# Mutating a Nanobody Against a DUF2442 Protein

The target was a bacterial protein containing a DUF2442 domain. Its binding site lay mainly on β-strands, where hydrophobic side chains were bordered by glutamates.

Target sequence: MKIAAVVPLEDHILFVEAEDGSTGVFDLTPYLAAEAFAPLQDHAEFLAVHNGGYFLEWPCGADLSADTIEANLKAVPPDIA

Starting nanobody (VHH) sequence: QVQLQESGGGLVQPGGSLRLSCAASGFTIRDYLMSWVRQAPGEGREWVSTIASKSGVTYYADSVKGRFTIARDNVKNTLYLLMDSLKSDDTAVYYCARVDGNYRNGYYWGQGTQVTVSS

Here is the predicted structure of the unmutated complex.
């Protein structure tokens, strides 16, 4: 999966759109127990996500591969636009 | 040149309604993920709603779900936020954003429109 866009939502949820147009939400909360991800409890740090295409990264050094995101992405059913 | 211009804000009583508009130029709004974000005085920016580029899937913050509707008009190249049942906590400057990959350096922002909800 190549990531086209990422939007930090409320809490520790990311809205992800892939280049093929598929969409979903990824909940980062389970990862916050890991030392590398603990700084993301700061909302300003969480908002600073960078899309590297095949990975996401944060200034604190935390990163997630697009494969990990794809494996745990929860599809959002189409809503009326 | 990519431009976003928000409008439609104003002073409204609690329980009132407003429709915000975001006129886009320099790009086709359907081709991009678009979001509304708000910022209250003295606070950070808070995500409000998102509409996906291709699928048109919409998503809302819990605080606005059921009250706000994001919509786009691809003929007019305009993004809307229809706000009903407004509360004082909705007072903020509302920004329209085109999302080009990531929050840090892949967003294009409008100048914002002020929404004030006061009794």
């Amino acid at each position: 999966m190549k990531i086209a866009a990422v939007v930090p939502l409320e809490d520790h949820i990311l809205f992800v759109e892939a280049e093929d147009g598929s969409t979903g939400v990824f909940d980062l909360t389970p990862y916050l127990a890991a030392e590398a991800f603990a700084p993301l409890q700061d909302h300003a740090e969480f908002l600073a996500v960078h899309n590297g295409g095949y990975f996401l990264e944060w200034p604190c050094g935390a990163d997630l591969s697009a494969d990990t995101i794809e494996a745990n992405l929860k599809a959002v059913p189409p809503d009326i636009a | 040149q990519v431009q976003l211009q928000e409008s439609g804000g104003g002073l409204v009583q609690p329980g009132g309604s407003l429709r915000l508009s975001c006129a886009a130029s320099g790009f086709t709004i359907r081709d991009y993920l678009m979001s509304w974000v708000r910022q209250a005085p003295g606070e950070g920016r808070e995500w409000v709603s998102t509409i996906a580029s291709k699928s048109g899937v919409t998503y809302y913050a819990d605080s606005v779900k059921g009250r706000f509707t994001i919509a786009r008009d691809n003929v007019k190249n305009t993004l809307y936020l229809l706000m009903d049942s407004l509360k004082s906590d909705d007072t903020a400057v509302y920004y329209c954003a085109r999302v080009d990959g990531n929050y840090r350096n892949g967003y294009y922002w409008g100048q914002g429109t002020q929404v004030t909800v006061s009794s």

Every structure and outcome here reflects how a predictive model saw the interface, and none was measured in a laboratory. Residues are numbered sequentially along each chain, not by an antibody scheme.

In the starting model, the binder's Leu33 (CDR1), Trp47 (framework), Thr50 and Tyr59 (CDR2), and Val99 (CDR3) covered a patch that included target Val7, Leu9 and Phe15. Each step made one mutation in the parent sequence, meaning the best design so far.

## Step 1: Ser53 to Asn

Changing Ser53 to Asn in CDR2 was predicted to make the nanobody bind far more weakly. Serine had hydrogen-bonded to target Glu17 through both backbone and side chain, whereas the mutant could not be placed reliably. The longer amide probably did not fit where a short hydroxyl had met the carboxylate.

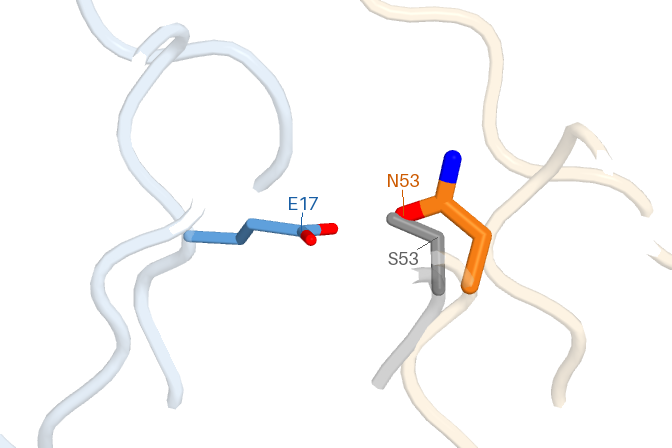
Ser53 to Asn beside target Glu17, with the old side chain gray, the new one orange and the target residue blue. Throughout, dashed lines are the polar contacts of just the one model drawn; only those that persist from model to model count as bonds in the text.

## Step 2: Asn105 to Ser

Computed binding held steady with Asn105 to Ser in CDR3. Asparagine had only grazed target His50, and serine found no lasting partner. Contacts appeared elsewhere, including a hydrogen bond from binder Asn102 to that histidine, but brought no net benefit, so the parent sequence was kept.

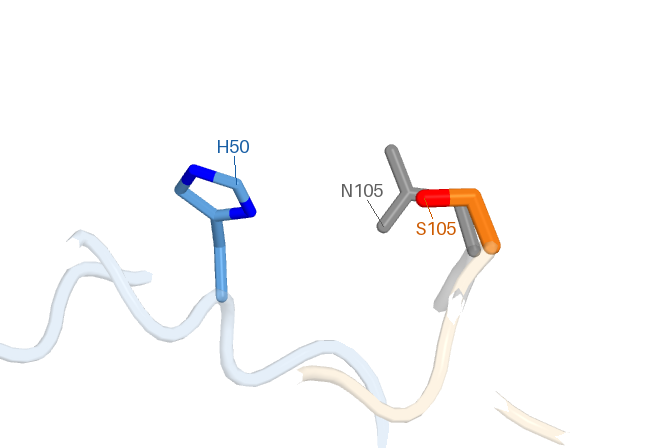
Asn105 to Ser, shown with target His50.

## Step 3: Ser53 to Asp

Ser53 to Asp was computed to be strongly unfavorable. No dependable binding arrangement emerged. Aspartate would put a negative charge beside target Glu17 while removing a hydrogen-bond donor. Since neutral asparagine had also fared badly, serine's size and geometry probably mattered as well as charge.

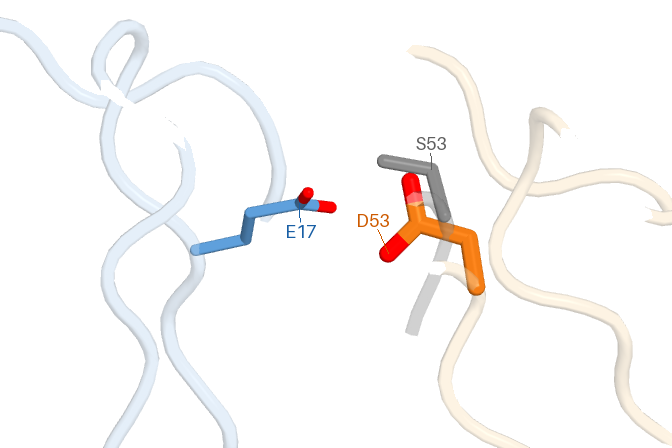
Ser53 to Asp, shown with target Glu17.

## Step 4: Ala52 to Gly

The CDR2 mutation Ala52 to Gly came out behind in the prediction. Alanine had made only glancing contact with target Glu17 and Thr23, yet the mutant's placement was uncertain. Glycine may have loosened the loop next to binder Ser53.

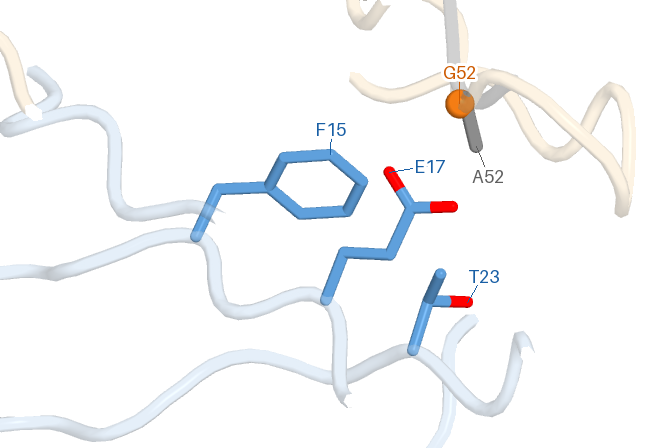
Ala52 to Gly, with target Phe15, Glu17 and Thr23.

## Step 5: Asp100 to Asn

Asp100 to Asn in CDR3 was expected to make little difference and was not kept. Aspartate had brushed target Ala4, while its neutral counterpart made no persistent contact. The backbone hydrogen bond between binder Gly101 and target Val6 disappeared without evident cost.

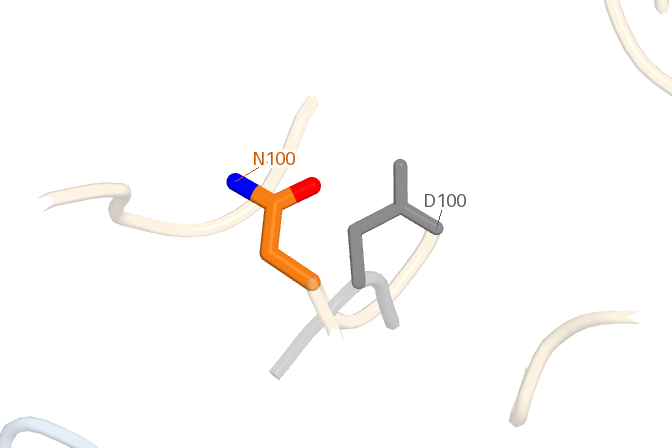
Asp100 to Asn, with no target residue near enough to draw.

## Step 6: Gly56 to Ser

With Gly56 to Ser in CDR2, the design came out level in the prediction, and glycine stayed. A faint contact with target Asp79 vanished, and the added hydroxyl found no steady partner on the target. Binder Tyr107 also lost its hydrogen bond to the backbone of target Val6, suggesting that this bond was dispensable.

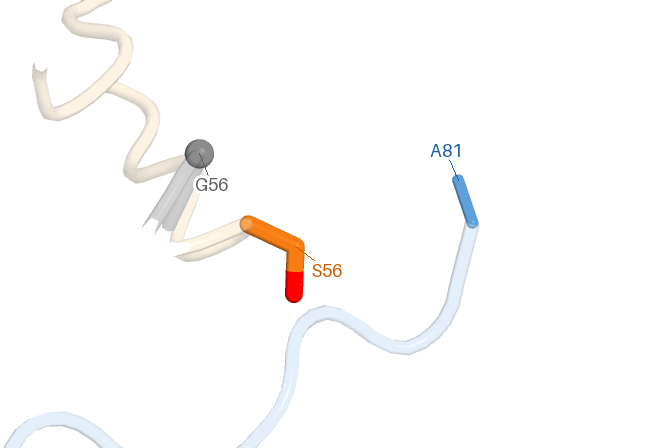
Gly56 to Ser, shown with target Ala81.

## Step 7: Arg104 to Glu

Arg104 to Glu, a charge reversal in CDR3, was computed to be neutral and was set aside. Arginine had rested against target His50, but glutamate did not engage the target. Elsewhere, binder Tyr60 gained contact with target Asp79, while binder Val57 left target Val76. The positive charge apparently contributed little.

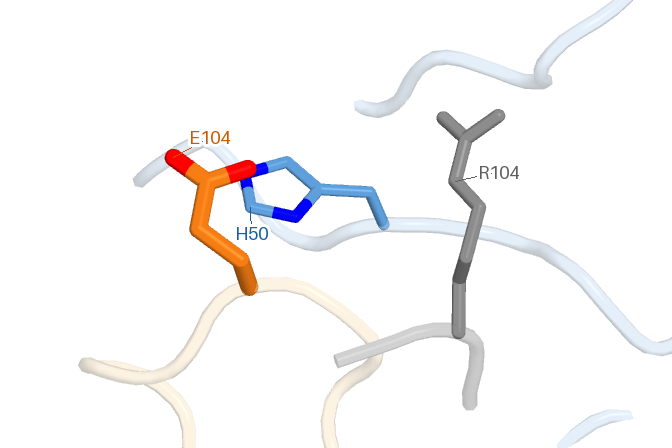
Arg104 to Glu near target His50, with the old binder superimposed on the new pose.

## Step 8: Tyr59 to Phe

Computed binding went down sharply with Tyr59 to Phe in CDR2. Tyrosine had lain against target Leu9, Val25 and Val76, and without its hydroxyl no convincing complex was predicted. Those hydrophobic contacts did not explain the loss, because phenylalanine retains the ring.

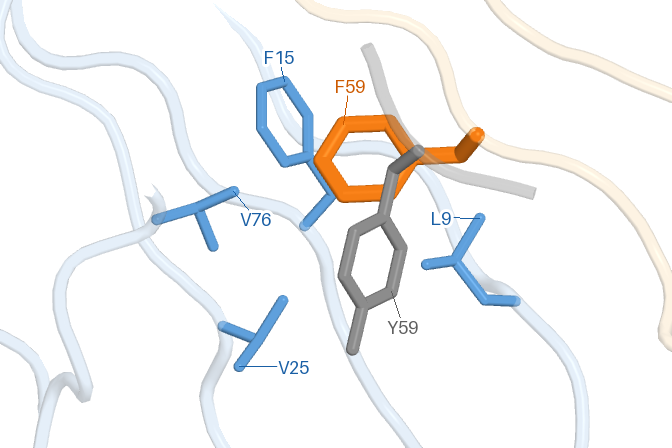
Tyr59 to Phe, with target Leu9, Phe15, Val25 and Val76.

## Step 9: Ile51 to Arg

Ile51 to Arg in CDR2 was expected neither to help nor to hurt, and isoleucine remained. Neither residue contacted the target consistently, which probably explains why so large a chemical change was tolerated.

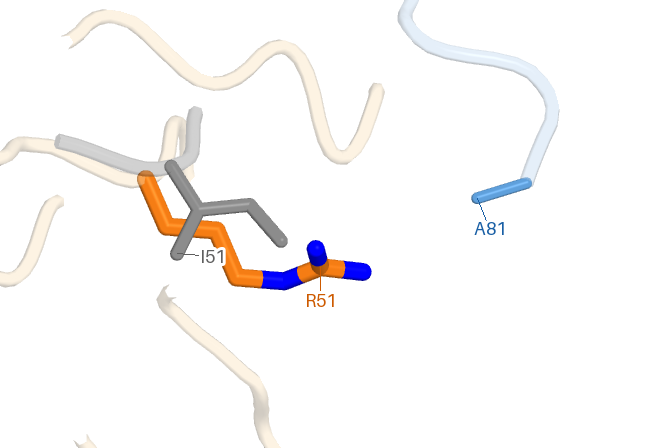
Ile51 to Arg, shown with target Ala81.

## Step 10: Thr58 to Ile

The Thr58 to Ile mutant was predicted to bind about as tightly as the parent sequence, which was retained. Both side chains at this CDR2 position merely skimmed target Asp79, an acidic neighbor with little to offer a more hydrophobic group.

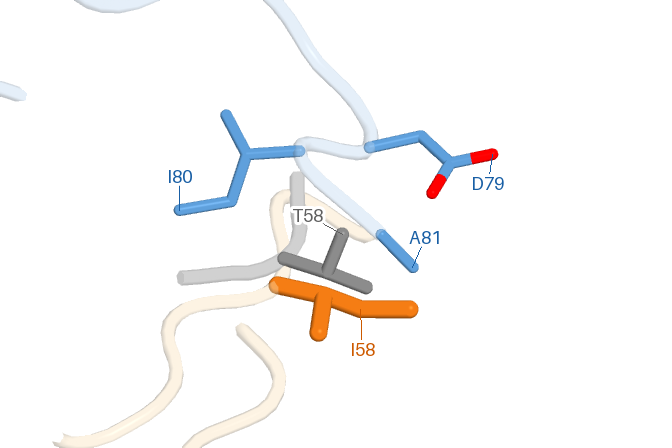
Thr58 to Ile, with target Asp79, Ile80 and Ala81.

## Step 11: Tyr59 to Trp

Tyr59 to Trp left computed binding essentially unchanged and was not adopted. The indole kept the contacts with target Val25 and Val76 and exchanged target Leu9 for Phe15. Tyrosine and tryptophan are both larger than phenylalanine, and both can donate a hydrogen bond. Either property might explain their tolerance, although no hydrogen bond to the target was seen from this position.

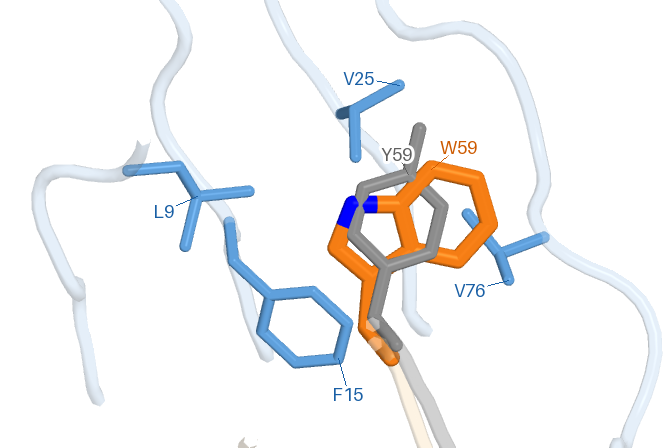
Tyr59 to Trp, with target Leu9, Phe15, Val25 and Val76.

## Step 12: Tyr107 to Arg

In CDR3, Tyr107 to Arg came out roughly even in the prediction, so the parent sequence stood. The hydrogen bond to the backbone of target Val6 was lost, and arginine formed no stable replacement. New hydrogen bonds, including those from binder Lys54 to target Glu17 and Glu19, may have compensated.

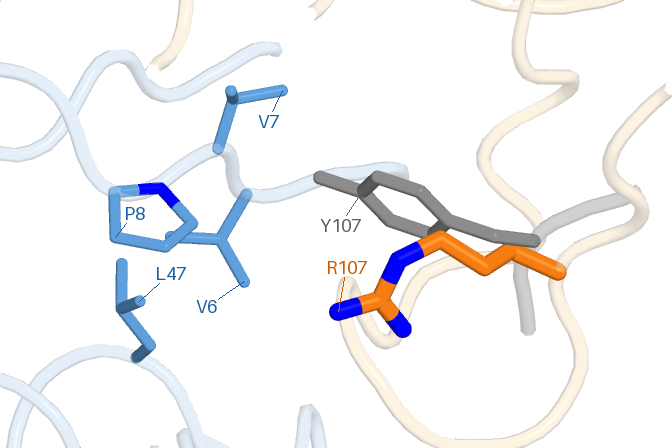
Tyr107 to Arg, with target Val6, Val7, Pro8 and Leu47.

## Step 13: Arg104 to Tyr

The Arg104 to Tyr mutant was predicted to bind more tightly and became the parent sequence. Whereas arginine had leaned on target His50, tyrosine settled against target Leu47 and Ala48 and hydrogen-bonded to the backbone of target Ala44. A ring tipped with a hydroxyl plausibly suited this helical patch, covering nonpolar surface in a way that neither arginine nor glutamate had.

Elsewhere, binder Lys54 gained hydrogen bonds to target Glu17 and Glu19, and binder Gly101 lost its bond to target Val6. These shifts had also accompanied neutral mutations, so the tyrosine's own contacts were the likelier cause.

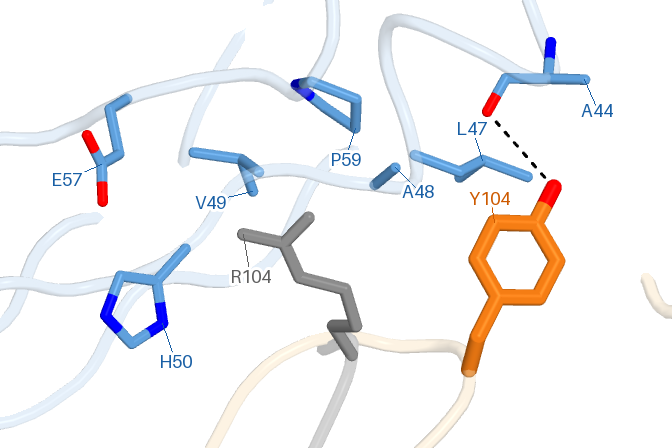
Arg104 to Tyr, with target residues including Ala44, Leu47, Ala48 and His50.

## Step 14: Tyr107 to Ala

Tyr107 to Ala was expected to hurt greatly and was discarded. In the new parent sequence, Tyr107 only lightly touched target Val6, Val7 and Pro8. Alanine lost even that, while binder Tyr103 parted from target Leu47, and binder Tyr104 lost its bond to target Ala44 and its contact with Ala48. A large side chain at position 107 may therefore brace CDR3, which would also fit the earlier tolerance of arginine.

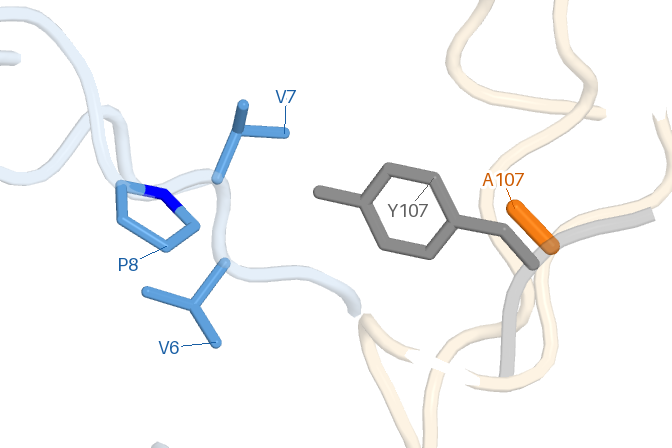
Tyr107 to Ala, with target Val6, Val7 and Pro8.

## Step 15: Ala52 to His

Ala52 to His came out far behind in the prediction, and alanine was kept. By now alanine sat against target Phe15, whereas the histidine variant had no trustworthy placement. The imidazole probably crowded this space. Together with the glycine result, this suggested a position suited to a methyl group.

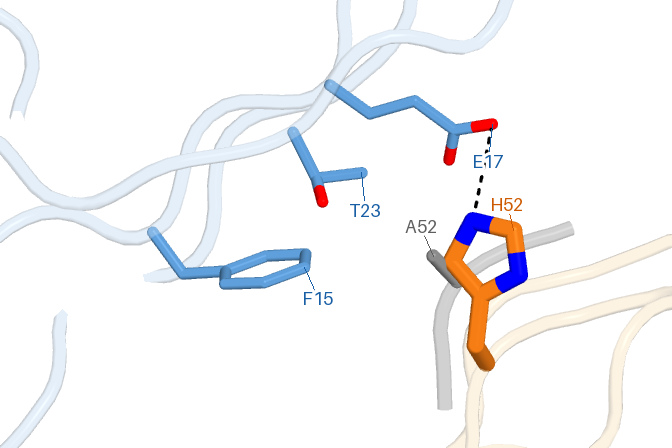
Ala52 to His, with target Phe15, Glu17 and Thr23.

## Step 16: Tyr107 to Trp

Computed binding went up with Tyr107 to Trp, and the mutation was carried forward. Where tyrosine had made marginal contact, tryptophan pressed against target Val7 and Pro8. Its broader ring probably covered these nonpolar residues better while preserving bulk in CDR3. The gain came despite binder Glu46 approaching the like-charged target Glu10.

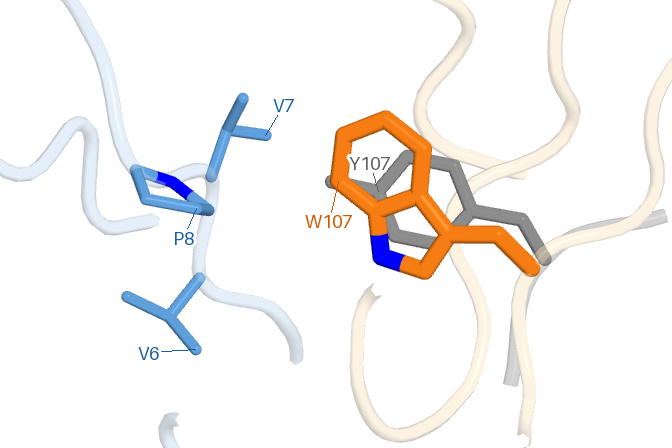
Tyr107 to Trp, with target Val6, Val7 and Pro8.

## The resulting design

The best design combined Arg104 to Tyr with Tyr107 to Trp. It came out far ahead of the starting nanobody in the prediction, although confidence in its modelled interface was only moderate.

Final sequence: QVQLQESGGGLVQPGGSLRLSCAASGFTIRDYLMSWVRQAPGEGREWVSTIASKSGVTYYADSVKGRFTIARDNVKNTLYLLMDSLKSDDTAVYYCARVDGNYYNGWYWGQGTQVTVSS

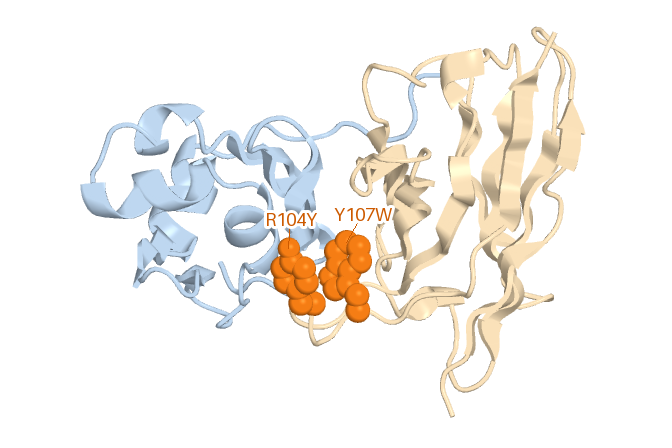
The final complex, with the target pale blue, the binder pale orange, and binder Tyr104 and Trp107 as orange spheres.

## What this target wants from a binder

The predictions favored hydrophobic coverage of the target's strands, with precise polar contacts alongside. Binder Leu33, Trp47, Thr50 and Val99 supplied much of that coverage, though none was varied. In CDR2, the preferred residues were alanine at 52 against target Phe15, serine at 53 for hydrogen bonding to target Glu17, and tyrosine or tryptophan at 59 over target Val25 and Val76.

In CDR3, the predictions favored large aromatics: tyrosine at 104 to reach target Ala44, Leu47 and Ala48, and tryptophan at 107 to cover target Val7 and Pro8. The mutations tried at binder positions 51, 56, 58, 100 and 105, which had little or no target contact, made no appreciable difference. The changes to avoid, as computed, were glycine or histidine at 52, asparagine or aspartate at 53, phenylalanine at 59 and alanine at 107.